Designing a nanobody against the ribonuclease P protein component

The target is the ribonuclease P protein component from Bacteroidia.

Target sequence: MEKTLPTFDIQNRRFTLKKEERLRSKIIINKLFSEGESFLSYPLKIVYLNTKLPVKNKVQVGFSVSKKSFKNAVKRNLLKRRMKEAYRLNKHTLLETGADTQWAIFIIFIGKEILDYKSIEQSMKKALLRCTKITLTEK

Starting nanobody, numbered sequentially along the chain: EVQLVESGGGLVQPGGSLRLSCVGSGRFSSATSLGWYRQAPGQEPEFLARISSSGSIVYADSVKGRFTISRDLAKSTVYLQMDYLKPEDTAVYYCNAFWRDDFDDAWGQGTQVTVSS

Computed backbone of the complex, before any changes:
């Protein structure tokens, strides 16, 4: 979590996941799960809402793992770490749109087994592409 | 610990109506939200509608104005009234319950809706 980021970064954009990008407001999270729409990109469930954020960022994102499928916290943290890494490395197309709207997004792992990073990243890419399309149609 | 059973699917002509029902057991009454999804062959599941425990309702754009979600808590039942049905609405329809504290979903086995002349 508080680990040293890779230093060799030639043409890479910043791929950090800063604290202001994290969805932490209980008020906004409550609103998101009450009013938000959702879709599936198995093994991910995405809940999203166009709403003002307490920061200038276009998106704040939260991550969780279904406790029904993973009662062991160590396994849940492993999956969350993989989801965060996949998001961090692929968020640029979502964040670089011209839309002025702001979005609260919660990404939930609903798979029934531990999946490797490549599988999670593939589903994350599909989910983020769909989120990007959604943000463009809302303007 | 929870079972969801959908009913009310079937064959209907374009322009017709169907009312789907989903009866829940166990922890159904404590769900944060109740909703409906559908899946046509070869497609990803599509969100349709959701009603939260507070009564807030969300519809997907594709069904706004044609579909109505409602619930009867005394009967542990959630409903989907579907009007002005189109061939594109042909799918298996799934009831869903979600518990936010655990990030858990429960699904029924689905009910087939076929819109065809």
């Amino acid at each position: 979590m508080e680990k040293t980021l890779p230093t060799f970064d030639i043409q890479n954009r910043r791929f950090t996941l800063k604290k202001e990008e994290r969805l932490r407001s209980k008020i906004i999270i409550n609103k998101l799960f009450s009013e938000g729409e959702s879709f599936l990109s198995y093994p991910l469930k995405i809940v999203y809402l166009n709403t003002k954020l307490p920061v200038k960022n276009k998106v704040q994102v939260g991550f969780s793992v279904s406790k029904k499928s993973f009662k062991n916290a160590v396994k849940r943290n492993l999956l969350k770490r993989r989801m965060k890494e996949a998001y961090r490395l692929n968020k640029h197309t979502l964040l670089e749109t011209g839309a002025d709207t702001q979005w609260a997004i919660f990404i939930i792992f609903i798979g029934k087994e531990i999946l490797d990073y490549k599988s999670i990243e593939q589903s994350m890419k599909k989910a983020l592409l769909r989120c990007t399309k959604i943000t463009l149609t809302e303007k | 610990e929870v079972q969801l059973v959908e009913s009310g699917g079937g064959l209907v002509q374009p322009g017709g109506s169907l009312r789907l029902s989903c009866v829940g057991s166990g922890r159904f009454s404590s769900a944060t939200s109740l909703g409906w999804y559908r899946q046509a062959p070869g497609q990803e599941p599509e969100f349709l509608a959701r009603i939260s425990s507070s009564g807030s309702i969300v519809y997907a754009d594709s069904v706004k104005g044609r579909f109505t979600i409602s619930r009867d808590l005394a009967k542990s039942t959630v409903y989907l009234q579907m009007d002005y049905l189109k061939p594109e609405d042909t799918a298996v329809y799934y009831c869903n319950a979600f518990w936010r504290d655990d990030f858990d979903d429960a699904w029924g086995q689905g009910t087939q809706v076929t819109v065809s002349s």

All structures and outcomes here are computed predictions, and none comes from a binding experiment.

1. What does methionine do in place of Arg100, a residue in the binder's CDR3 loop that lies against the target's Ile29, Asn30 and Phe33 and hydrogen-bonds to Asn30? Predicted affinity decreases sharply relative to the parent, the best design so far. The mutant cannot be placed reliably on the target. Methionine is long and flexible like arginine but lacks its polar tip, so the lost hydrogen bond is a likely cause.

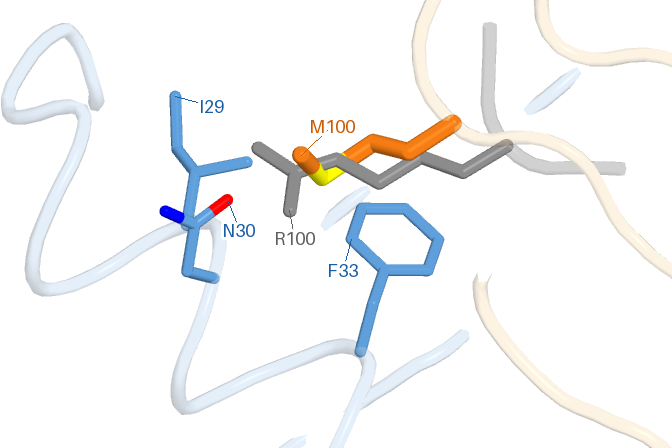
Methionine (orange) in place of the binder's Arg100 (gray), with the target's Ile29, Asn30 and Phe33 in blue. The close-ups each come from a single predicted structure, whose polar contacts are dashed; the text follows the consensus of the predictions, so the two can differ.

2. How does valine fare in place of Phe103, a CDR3 residue that rests on the target's Ser64, Phe106 and Ile108 while its backbone hydrogen-bonds to Ser66? The mutation is computed to be strongly unfavorable. The nanobody docks differently, with Val103 only grazing the target's Arg130. Valine is probably too small to cover the largely hydrophobic patch beneath the ring.

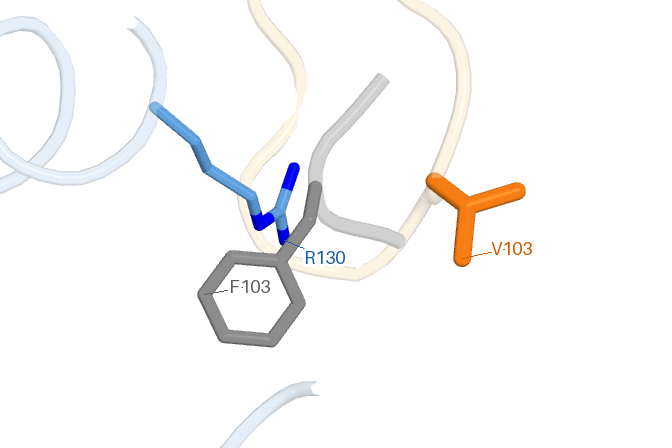
Valine in place of Phe103 near the target's Arg130, with the parent overlaid on the mutant's pose.

3. What about glutamine in place of Arg100, beside the target's helix residues Ile29, Asn30 and Phe33? Predicted affinity increases, and this mutant becomes the parent. Gln100 gives up Ile29 but keeps the hydrogen bond to Asn30 and the contact with Phe33, which the binder's Phe103 now reaches too. The shorter, neutral amide may preserve the useful bond while letting the loop settle more snugly.

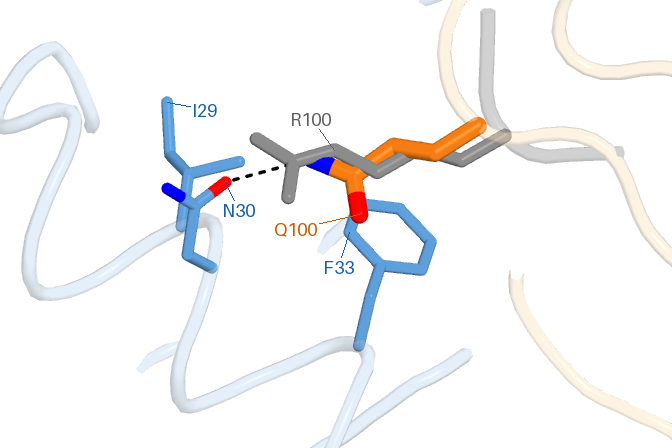
Glutamine in place of Arg100, with the target's Ile29, Asn30 and Phe33.

4. In CDR3, Asp104 leans on the target's Lys68 and hydrogen-bonds to Ser66 and the backbone of Lys67 and Lys68. What happens with glutamate in its place? The change is predicted to be damaging. Glu104 still touches Lys68 but loses the hydrogen bonds, and a new salt bridge from the binder's Glu1 to that lysine does not compensate. One extra carbon probably pushes the carboxylate out of register with the target's loop.

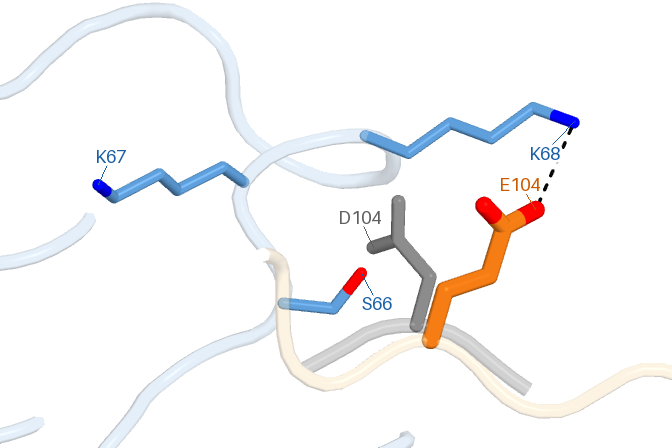
Glutamate in place of Asp104, with the target's Ser66, Lys67 and Lys68.

5. How does phenylalanine behave in place of Gln100, which hydrogen-bonds to the target's Asn30 and touches Phe33? It is computed to be highly unfavorable. No dependable binding arrangement emerges. The ring cannot replace the amide's hydrogen bond, and it may also be too bulky here.

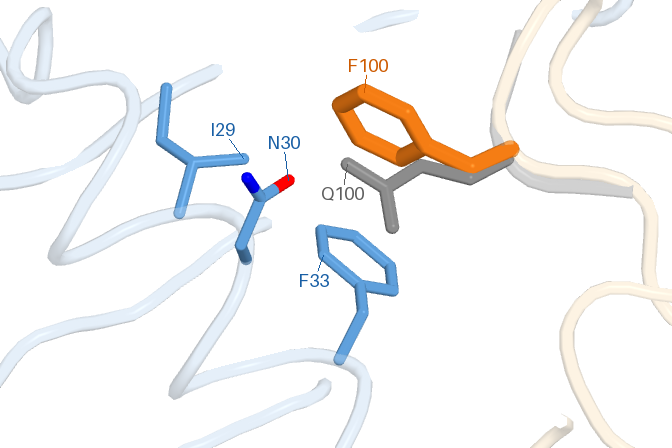
Phenylalanine in place of Gln100, with the target's Ile29, Asn30 and Phe33.

6. Over in CDR2, what comes of isoleucine in place of Ser56, a hydrogen-bond partner of the target's Ser34? The mutation is predicted to be advantageous and is carried forward. Ile56 nestles against both Ser34 and Glu35. An exposed hydrogen bond competes with water, so broader packing on the end of the helix may be worth more.

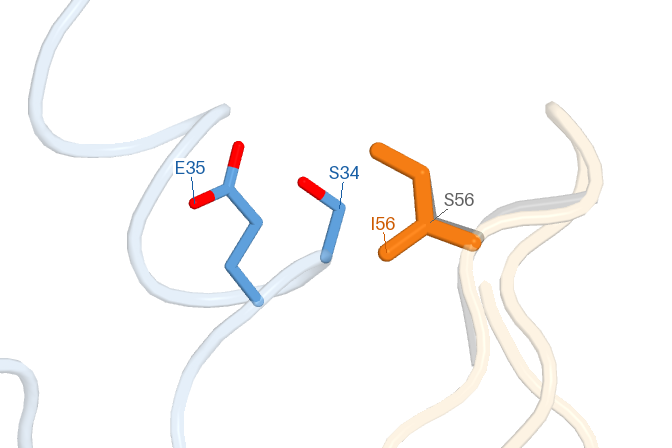
Isoleucine in place of Ser56, with the target's Ser34 and Glu35.

7. Asp102 in CDR3 lies along the target's Lys67, their backbones joined by a hydrogen bond. What does reversing the charge do, with arginine in place of Asp102? Predicted affinity increases, so Arg102 joins the parent. The backbone bond and the packing with Lys67 both persist. These unchanged contacts do not explain the gain, and simple charge matching would have favored aspartate next to a lysine.

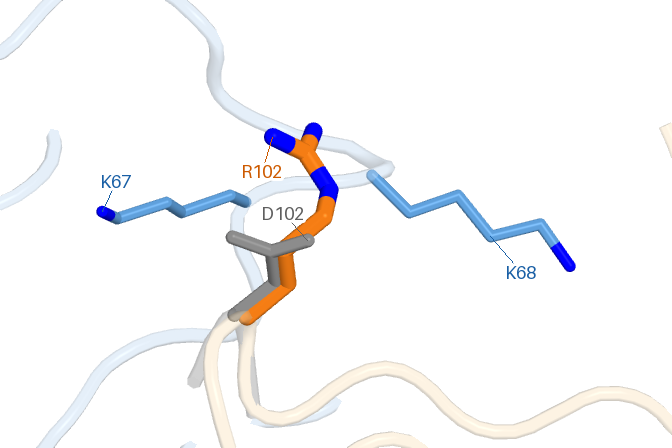
Arginine in place of Asp102, with the target's Lys67 and Lys68.

8. What is the effect of valine in place of Phe98, whose ring extends from CDR3 to the target's Phe33 and Ile108? A large decrease in predicted affinity follows. The mutant has no well-defined position on the target. Valine is hydrophobic, but it probably lacks the reach to span both partners.

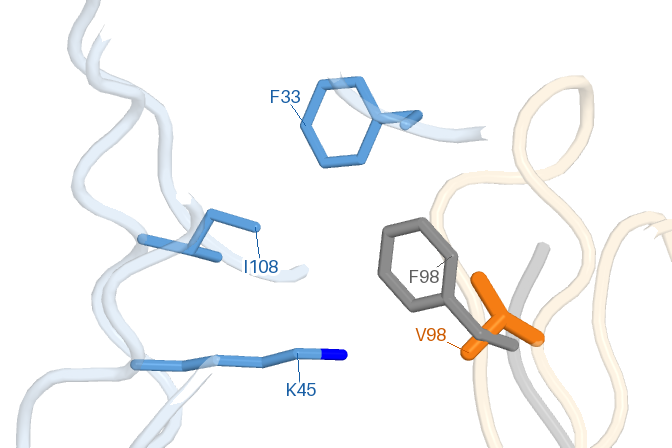
Valine in place of Phe98, overlaid on the parent's pose, with the target's Phe33, Lys45 and Ile108.

9. And glutamine in place of Phe98, facing the same Phe33 and Ile108 on the target? This is predicted to be severely damaging, and the binding arrangement is again uncertain. Glutamine reaches farther than valine, but its polar amide is a poor match for these oily neighbors. Together, the two mutants suggest that the site needs both size and hydrophobicity.

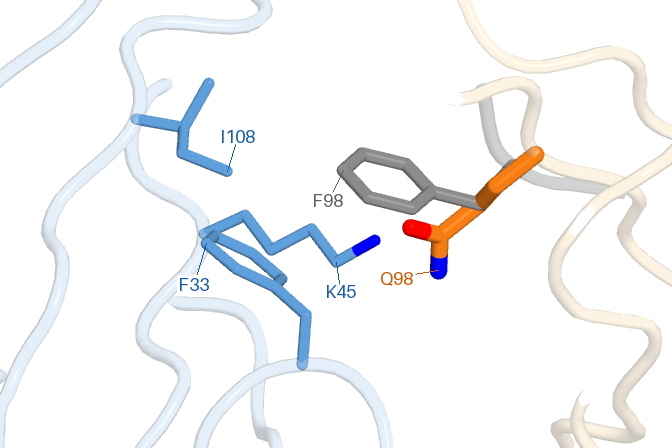
Glutamine in place of Phe98, overlaid on the parent's pose, with the target's Phe33, Lys45 and Ile108.

10. The parent's Phe103 contacts the target's Phe33, Ser64, Phe106 and Ile108, with a backbone hydrogen bond to Ser66. How does histidine do in its place? Predicted affinity decreases steeply. His103 hydrogen-bonds to Ser64 and keeps most of the packing, but loses Phe33 and the bond to Ser66. The nanobody shifts: its Ser52 leaves the target's Ser34, Ile56 leaves Glu35, and Arg102 loses its backbone bond to Lys67. The smaller, more polar ring seems to seat the whole binder less well.

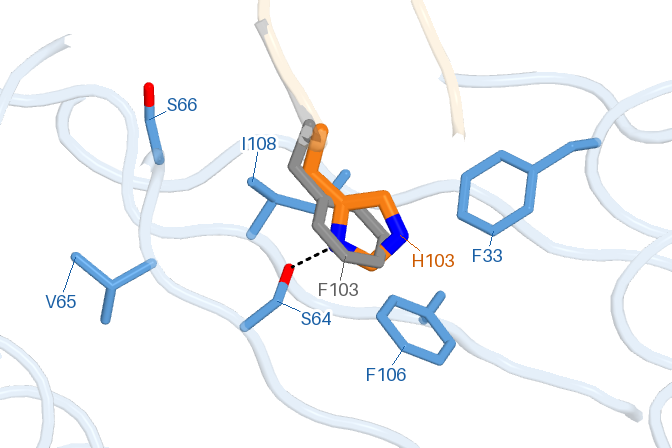
Histidine in place of Phe103, with target residues including Phe33, Ser64, Ser66, Phe106 and Ile108.

11. What does arginine bring in place of Tyr59, a CDR2 residue that only brushes the target's Glu37? The mutation is predicted to be tolerated, with no clear gain, and the parent stays. Arg59 remains at the fringe and forms no salt bridge with Glu37, although the binder's Arg50 gains a hydrogen bond to the backbone of the target's Phe33. Position 59 is probably too peripheral to matter much.

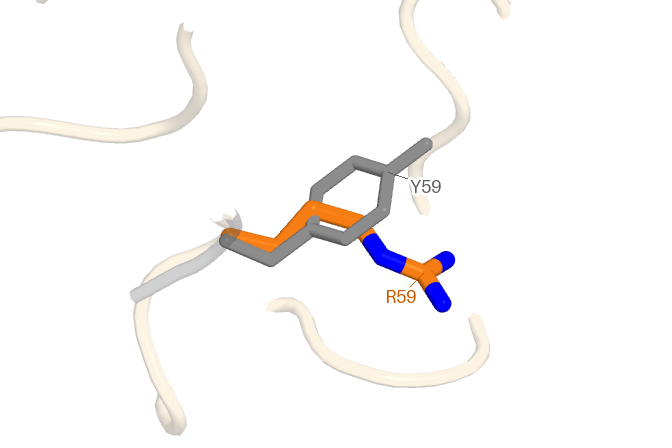
Arginine in place of Tyr59, with no target residue close enough to be drawn.

12. How about leucine in place of Tyr59, at that same glancing contact with the target's Glu37? Predicted affinity is essentially unchanged, and tyrosine is retained. Leu59 also hardly reaches Glu37. The similar results for aromatic, charged and aliphatic residues suggest that this side chain contributes little to the interface.

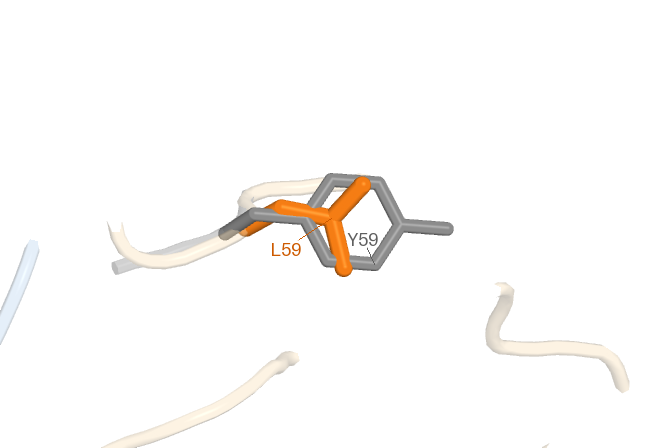
Leucine in place of Tyr59, with no target residue near enough to show.

13. Next door in CDR2, Val58 sits against the target's Glu35. What happens with tyrosine in its place? The mutant is computed to be very unfavorable. Tyr58 instead lies against the target's Glu37 and hydrogen-bonds to it, while the binder's Ile56 loses touch with Ser34. The binder's Asp61 also parts from the like-charged Glu37, which ought to help. Disturbed packing along the helix may outweigh both apparent benefits.

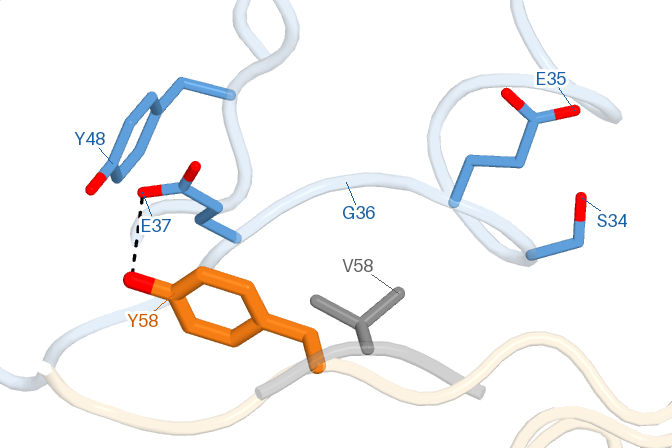
Tyrosine in place of Val58, with the target's Ser34, Glu35, Gly36, Glu37 and Tyr48.

14. What does glutamate do in place of Gln100, the amide that meets the target's Asn30 and Phe33? It is predicted to be highly damaging, and no trustworthy model of the complex results. Glutamate has nearly the same shape as glutamine, but it is negatively charged and cannot normally donate a hydrogen bond. Either difference could be responsible, though a need for a donor would also explain why arginine is workable here.

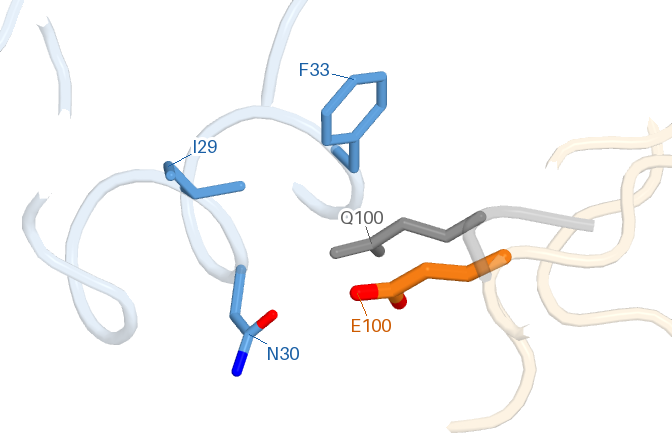
Glutamate in place of Gln100, overlaid on the parent's pose, with the target's Ile29, Asn30 and Phe33.

15. How does isoleucine fare in place of Phe103, over the target's Phe33, Ser64, Phe106 and Ile108? Predicted affinity decreases greatly, and the mutant's placement is too uncertain to assign contacts. Taken with valine and histidine, this suggests that the patch favors a side chain that is at once large, flat and nonpolar.

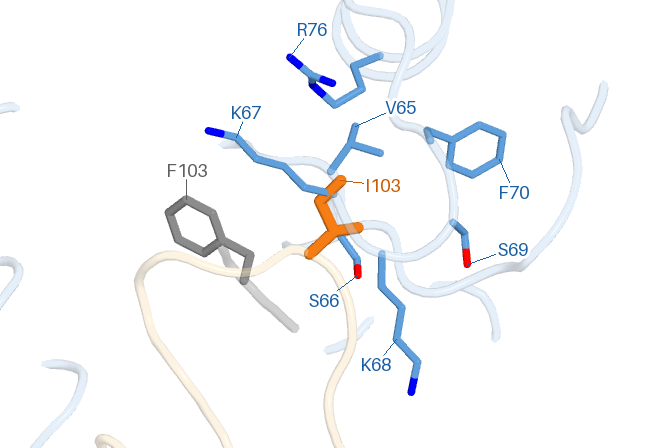
Isoleucine in place of Phe103, overlaid on the parent's pose, with the target's Val65 through Phe70 and Arg76.

16. What follows from alanine in place of Gln100, trimming the side chain that hydrogen-bonds to the target's Asn30 and rests on Phe33? The mutation is computed to be strongly unfavorable. Ala100 still touches Phe33, but the bond to Asn30 is gone. This supports the inference that the hydrogen bond is the main job of position 100.

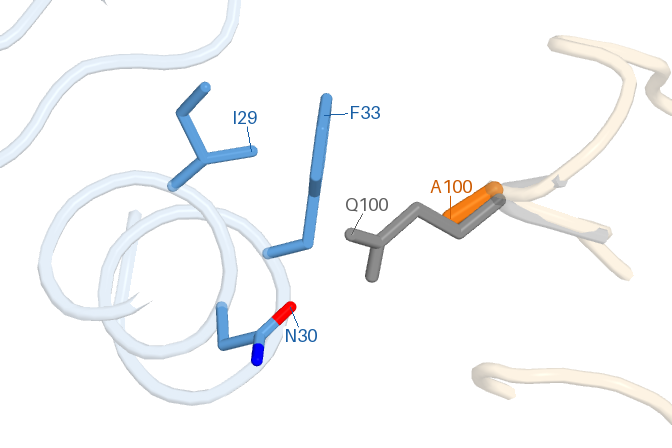
Alanine in place of Gln100, with the target's Ile29, Asn30 and Phe33.

The best design overall carries isoleucine in place of Ser56, glutamine in place of Arg100 and arginine in place of Asp102. Its predicted affinity is far higher than that of the starting nanobody, and its interface is modelled with confidence.

Final sequence: EVQLVESGGGLVQPGGSLRLSCVGSGRFSSATSLGWYRQAPGQEPEFLARISSSGIIVYADSVKGRFTISRDLAKSTVYLQMDYLKPEDTAVYYCNAFWQDRFDDAWGQGTQVTVSS

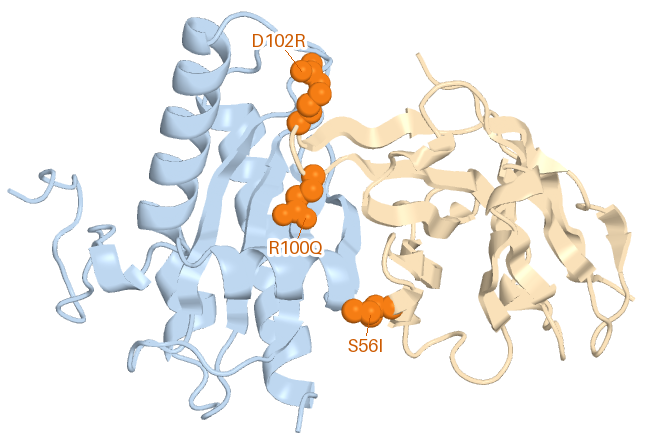
The final complex, with the target in pale blue, the binder in pale orange and the mutated side chains Ile56, Gln100 and Arg102 as orange spheres.

For this target, the predictions favor an aromatic core in CDR3: Phe98 against the target's Phe33 and Ile108, and Phe103 against those residues plus Ser64 and Phe106. Around that core they favor closely fitted polar groups. Binder position 100 appears to need a hydrogen-bond donor for the target's Asn30, with glutamine the best of those tried, while at 104 the short aspartate suits the target's loop from Ser66 to Lys68. Arginine is preferred to aspartate at 102, for reasons the contacts leave open.

In CDR2, the predictions favor aliphatic side chains, Ile56 and Val58, against the helix end formed by the target's Ser34 and Glu35, while position 59 accepts varied chemistry. The modelled interface also includes the binder's Tyr37, Pro45 and Trp107 around the target's Leu40, its Arg50 bonded to the backbone of Gly36, and its Asp105 paired with Lys45, though no mutant tests these contacts.

The predictions argue against smaller or more polar residues at binder positions 98 and 103, nonpolar or acidic ones at 100, a longer acid at 104, and a bulky ring such as tyrosine at 58.